Researcher: A leucine on a strand of our target, gamma-glutamylcyclotransferase from Hyphomicrobiales, offers a binder both its side chain and its backbone.

The target is: MPLYFAYGANMDVAAMTTRCPKSRPLGLARLAGRRFIVMEAGYASVVRDTRTFVHGLLWDLALSDTPALDRYEEVSHGLYRKAVLPVSRRPAGFVQALIYIGSSAREGAPKSGYLENVIASARALGLPALYISHLESLLPTRC

The starting nanobody is: EVQLVESGGGVVQPGGSLRLSCVASRITVSKNIMAWYRQTPGNQRDWLATILVNGNTFYADSVKGRFTVSRDNAKNTVYLQMNSLRPEDTALYYCRDLNNGYWGQGTLVTVSS

Predicted complex (target, then binder):
Amino acid sequence: MPLYFAYGANMDVAAMTTRCPKSRPLGLARLAGRRFIVMEAGYASVVRDTRTFVHGLLWDLALSDTPALDRYEEVSHGLYRKAVLPVSRRPAGFVQALIYIGSSAREGAPKSGYLENVIASARALGLPALYISHLESLLPTRC
Amino acid sequence: EVQLVESGGGVVQPGGSLRLSCVASRITVSKNIMAWYRQTPGNQRDWLATILVNGNTFYADSVKGRFTVSRDNAKNTVYLQMNSLRPEDTALYYCRDLNNGYWGQGTLVTVSS
């Protein structure tokens, strides 16, 4: 029963519940020393940045759901890699959590509709307004 | 600090209904992710239902279609409407604030003939 920190598409509780039906949302958490990016493949990742936090949703990931989650993250095709990092949660403390980190640190434009869905999930969870503004700043400017 | 007070538990026959209430202080229920759990003797608390900040609701399979989570923002209260109750629903029921991790003290529901 690993803990899983979702900072991108898997902040969508409905989609995650369908994908990982035995896993349960535990609450909000933060990953220190990282910054949310859209990597050049068009999906979310995190990169080192000592000044910032990534906000997300912590899951109690059922072991039986791990293969479906790895498939969704395309681990076997090298889109994401697995890491275990400390995340902070309330009441105060750190827990070790599984995190999927994109294979590239190069930034690019989000896939059509992808970042909008991440932003909608962040709002549904009530993530901080300044953090949501940061996510919104990564949306492509329409020309 | 955050205080969550559950009420509405009691003894009910199979097939009956109860509505549980969770009154919150020092948080605003409409601005936090709120959830219901239950616990049977000898164990871990089982997640039942969650209501998100935007009002969307999600349920464990064991209670889907029978339980409904809702809130009354004016009363700063979260509800769990429990219908078609079964003996296996007998448990101590807890409200939880998922933003801050605090639990209420629980309210006991007993379903027996």
């Amino acid at each position: 029963m690993p803990l899983y920190f979702a900072y991108g598409a898997n902040m969508d509780v409905a989609a995650m519940t369908t994908r990982c039906p035995k896993s349960r949302p535990l609450g909000l958490a933060r990953l220190a020393g990282r910054r949310f990016i859209v990597m050049e493949a068009g999906y979310a990742s995190v990169v080192r940045d000592t000044r910032t936090f990534v906000h997300g949703l912590l899951w109690d990931l059922a072991l039986s759901d791990t293969p479906a989650l790895d498939r969704y993250e395309e681990v076997s095709h090298g889109l994401y890699r697995k890491a275990v990092l400390p995340v902070s949660r309330r009441p105060a403390g750190f827990v070790q959590a599984l995190i999927y980190i994109g294979s590239s640190a190069r930034e690019g434009a989000p896939k059509s509709g992808y970042l909008e869905n991440v932003i909608a999930s962040a709002r549904a969870l009530g993530l901080p307004a300044l953090y949501i503004s940061h996510l919104e700043s990564l949306l492509p400017t329409r020309c | 600090e955050v205080q969550l007070v559950e009420s509405g538990g009691g003894v009910v026959q199979p097939g009956g209904s109860l509505r549980l209430s969770c009154v919150a202080s020092r948080i605003t229920v409409s601005k936090n992710i709120m959830a219901w759990y239950r616990q049977t003797p000898g164990n871990q608390r089982d997640w039942l239902a969650t209501i998100l900040v935007n009002g969307n609701t999600f349920y464990a399979d064991s209670v889907k279609g029978r339980f409904t989570v809702s809130r009354d923002n004016a009363k700063n209260t979260v509800y769990l409407q429990m219908n078609s109750l079964r003996p296996e629903d007998t448990a101590l029921y807890y409200c939880r604030d998922l933003n801050n991790g605090y639990w209420g003290q629980g309210t006991l529901v007993t379903v027996s003939s």

Modeller: That is L28, numbering sequentially along each chain. The nanobody's CDR3 meets this strand and the target's loop residue R90, while CDR2 covers the target's helical V13, A14 and A124. All structures and outcomes here are computed, not measured.

Researcher: Each mutation goes into the template, our best nanobody so far. How does F58->M, in CDR2, stack up against the start?

Modeller: Far behind in predicted binding. F58 rests against target V13 and A14, whereas methionine yields no reliable placement of the nanobody. Its flexibility may suit this patch poorly.

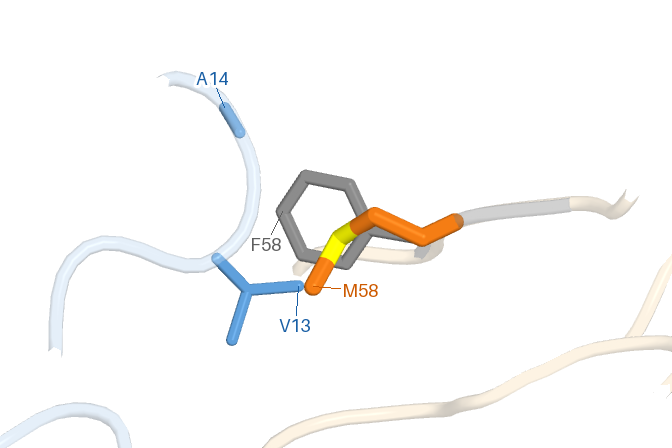
F58->M overlaid on the earlier pose near V13 and A14, with the old side chain gray, the new orange and target residues blue. Only one of the repeated predictions is pictured each time, with dashes for its possible hydrogen bonds; the text counts only contacts that most of the models share.

Researcher: Would you expect F58->V to destabilise the complex?

Modeller: No, it is likely stabilised. Valine keeps target V13 and A14 and adds T17, so a compact, branched group seems to fit this helix. This becomes the template.

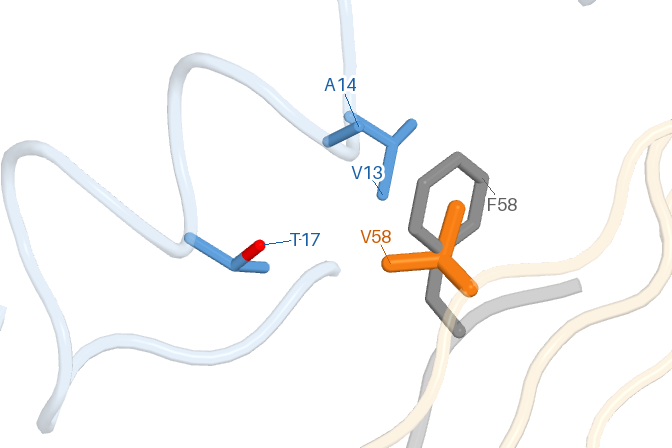
F58->V beside target V13, A14 and T17.

Researcher: Is the binder improved by V58->W?

Modeller: It appears not; predicted binding worsens sharply. Valine's helix packing gives way to an uncertain pose, perhaps because tryptophan is too bulky.

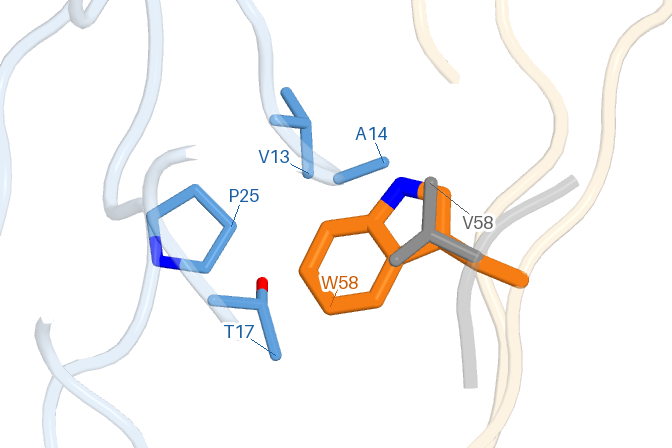
V58->W with target V13, A14, T17 and P25.

Researcher: How does N54->D/L98->R compare with the template?

Modeller: It is predicted to fall far behind, with no dependable pose. In the template, N54 touches target A124, and L98 in CDR3 forms a backbone hydrogen bond with target L28. Either new charge could be responsible.

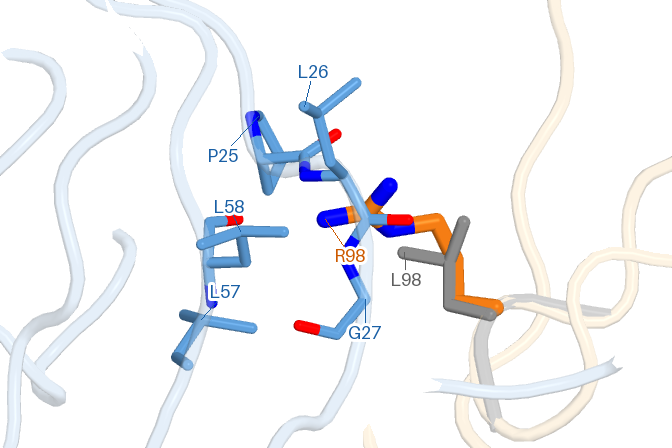
L98->R overlaid on the earlier pose near target P25, L26 and G27.

Researcher: Would L98->D destabilise the complex?

Modeller: Yes, probably severely. Aspartate only grazes target P25 through L28, and the backbone bond goes. Binder Y37 also loses its hydrogen bond to target P25, D46 its salt bridge to R24, and V58 its contact with A14. A charge against this strand may unsettle the wider interface.

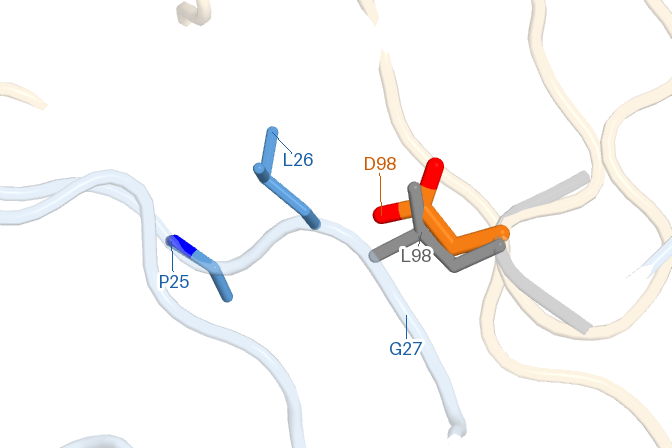
L98->D beside target P25, L26 and G27.

Researcher: Does L98->H improve the binder?

Modeller: Apparently not; modelled binding is much weaker. Histidine lies against target G27 without the L28 bond, and binder V58 loses target A14. A polar ring seems a poor substitute for an aliphatic chain here.

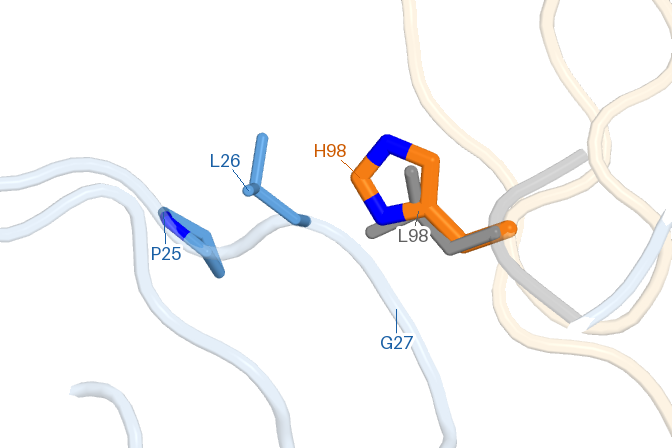
L98->H beside target P25, L26 and G27.

Researcher: Where does V53->P/N54->I stand against the template?

Modeller: Far behind, by prediction. Proline keeps target L125 but loses G126 and the backbone bond to A124, plausibly because it has no amide hydrogen. Isoleucine still touches A124, while binder N100 loses its hydrogen bond to target R90. Neither mutation can be blamed alone.

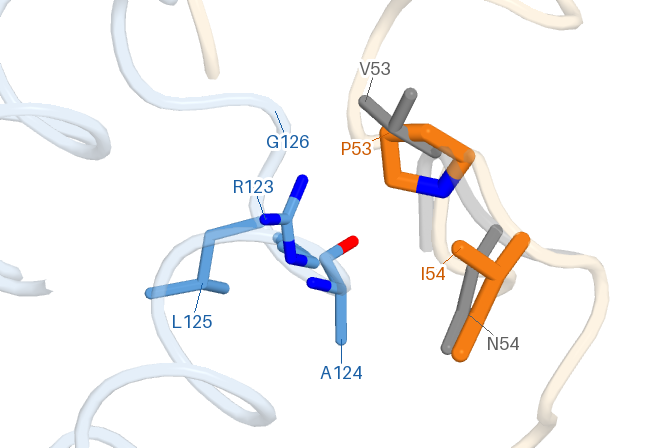
V53->P/N54->I with target R123, A124, L125 and G126.

Researcher: Would you expect L52->F to destabilise the complex?

Modeller: Yes, a large loss is predicted. Leucine sits against target V13 and A124, and phenylalanine leaves no trustworthy pose. The space between those helical residues may be too tight for a ring.

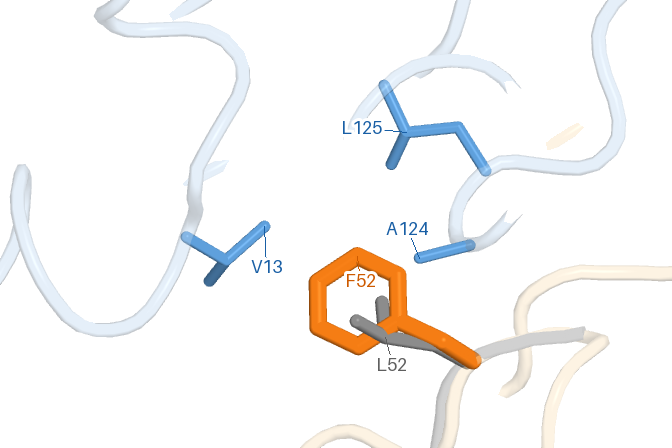
L52->F overlaid on the earlier pose near target V13, A124 and L125.

Researcher: Is the binder improved by L98->M/N100->E?

Modeller: It appears so in the predictions. Methionine keeps the backbone bond to target L28 and packs along P25, L26 and G27. Glutamate turns the hydrogen bond with positively charged target R90 into a salt bridge. Either or both may help, and both enter the template.

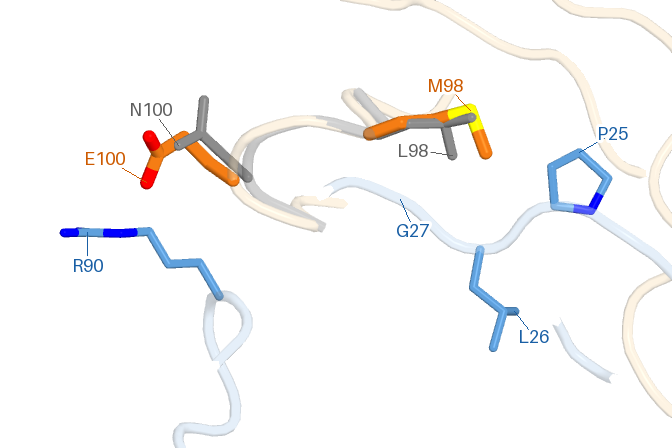
L98->M/N100->E with target P25, L26, G27 and R90.

Researcher: How does V58->Y stack up against that template?

Modeller: Far behind in computed binding. Tyrosine still meets target V13 and A14, and binder E100 gains packing against target R90, but binder D46 loses its salt bridge to target R24. The long ring may shift the framework.

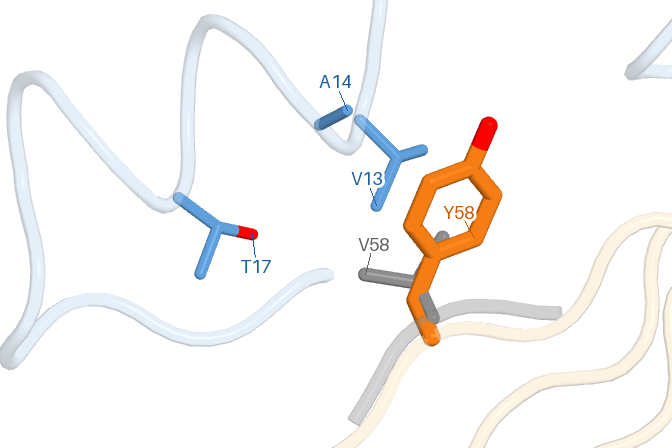
V58->Y beside target V13, A14 and T17.

Researcher: Would N54->Q/M98->L destabilise the complex?

Modeller: Yes, that is the prediction. Glutamine reaches target R123 as well as A124, while leucine keeps G27 and the L28 bond but gives up P25 and L26. Reduced strand coverage is a plausible cause, though the mutations are not separated.

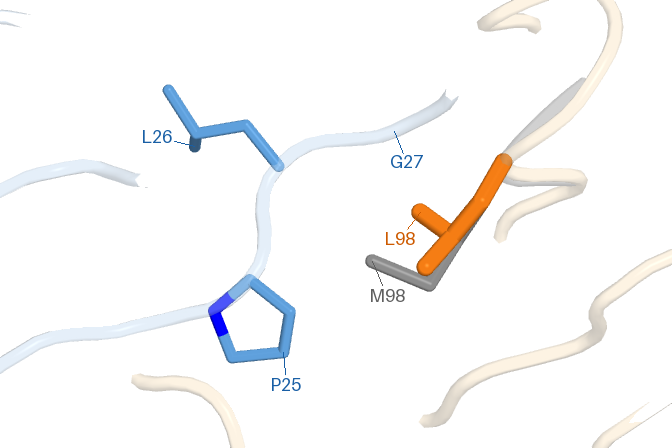
M98->L beside target P25, L26 and G27.

Researcher: Does N99->T, in CDR3, improve the binder?

Modeller: It appears so; predicted binding strengthens, and T99 joins the template. Both residues contact target L28, but binder E100 now also packs against target R90. The branched threonine may steady the loop.

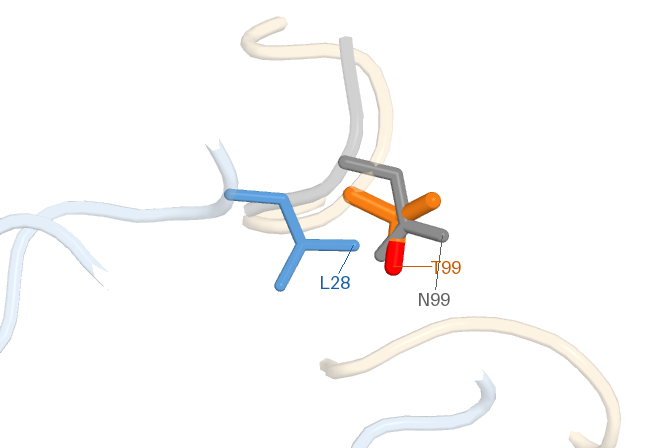
N99->T beside target L28.

Researcher: How does the Y59->F design compare?

Modeller: Roughly level in predicted binding, so the template stays. This CDR2 tyrosine only brushes target T17 and phenylalanine makes no lasting contact, suggesting the hydroxyl matters little.

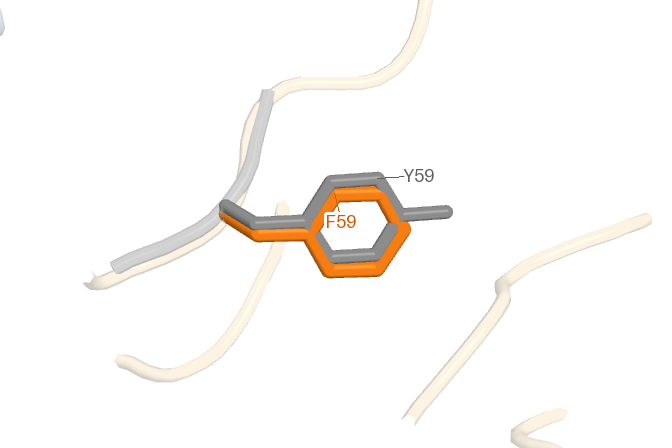
Y59->F, with no target residue near enough to draw.

Researcher: Would you expect Y102->L to destabilise the complex?

Modeller: No, stability likely stays the same. Leucine drops the tyrosine's contact with target P91, so that loop contact seems dispensable. The template keeps Y102.

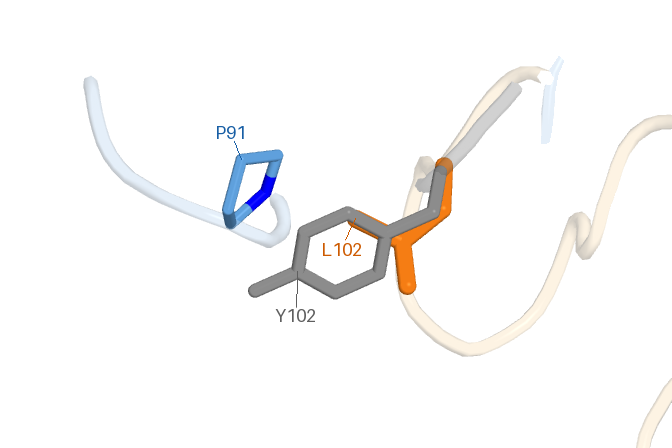
Y102->L beside target P91.

Researcher: Is the binder improved by V58->F?

Modeller: It appears not; predicted binding hardly changes, and valine stays. Both cover target V13 and A14. Binder L52 gains target V13 and N54 a backbone bond to A124, perhaps offsetting Y37's lost bond to P25. Valine's earlier advantage seems to depend on the surrounding sequence.

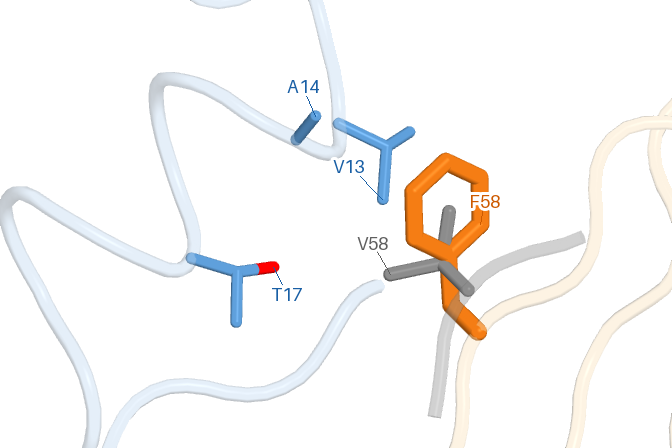
V58->F beside target V13, A14 and T17.

Researcher: How does V53->N/G101->H stack up against the template?

Modeller: Behind it, as modelled. Asparagine preserves valine's contacts with target A124, L125 and G126. Where glycine skims target R90 and P91, histidine presses against G27, R89 and R90 and hydrogen-bonds to the L28 backbone, while binder Y102 loses P91. These contacts don't readily explain the decline.

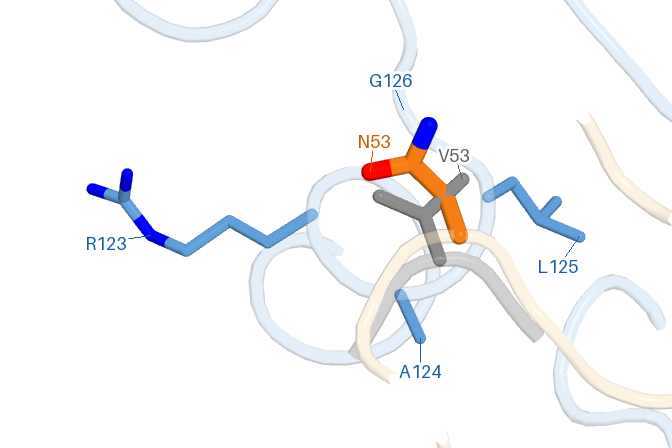
V53->N with target R123, A124, L125 and G126.

Researcher: Which design is best overall?

Modeller: The one carrying F58->V/L98->M/N99->T/N100->E, predicted to bind far better than the start, with a confidently modelled interface.

Its sequence is: EVQLVESGGGVVQPGGSLRLSCVASRITVSKNIMAWYRQTPGNQRDWLATILVNGNTVYADSVKGRFTVSRDNAKNTVYLQMNSLRPEDTALYYCRDMTEGYWGQGTLVTVSS

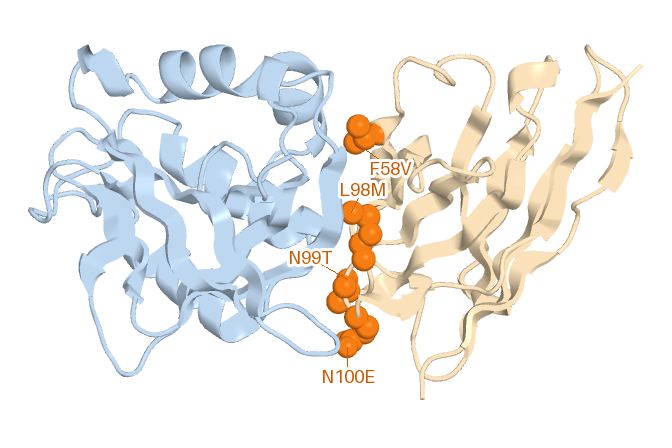
The final complex, with the target pale blue, the binder pale orange and side chains that differ from the start as orange spheres.

Researcher: What does this target want from a binder?

Modeller: Along the target strand, the predictions favor an uncharged, flexible chain such as methionine at binder position 98, with its backbone bonded to L28. Beside it they favor threonine at 99 and, in combination with M98, glutamate at 100 facing target R90. Binder Y37, D46, W47 and R96 hold the strand from R24 to L26.

Against the target helices, they favor leucine at binder position 52, V53 with its backbone bond to target A124, and N54 retained. Position 58 suits valine, or phenylalanine in the final sequence. Positions 59 and 102 seem more forgiving.

The predictions argue against methionine, tryptophan or tyrosine at 58, phenylalanine at 52, and aspartate or histidine at 98. Arginine at 98 and proline at 53 are also suspect, though each appears only alongside another mutation.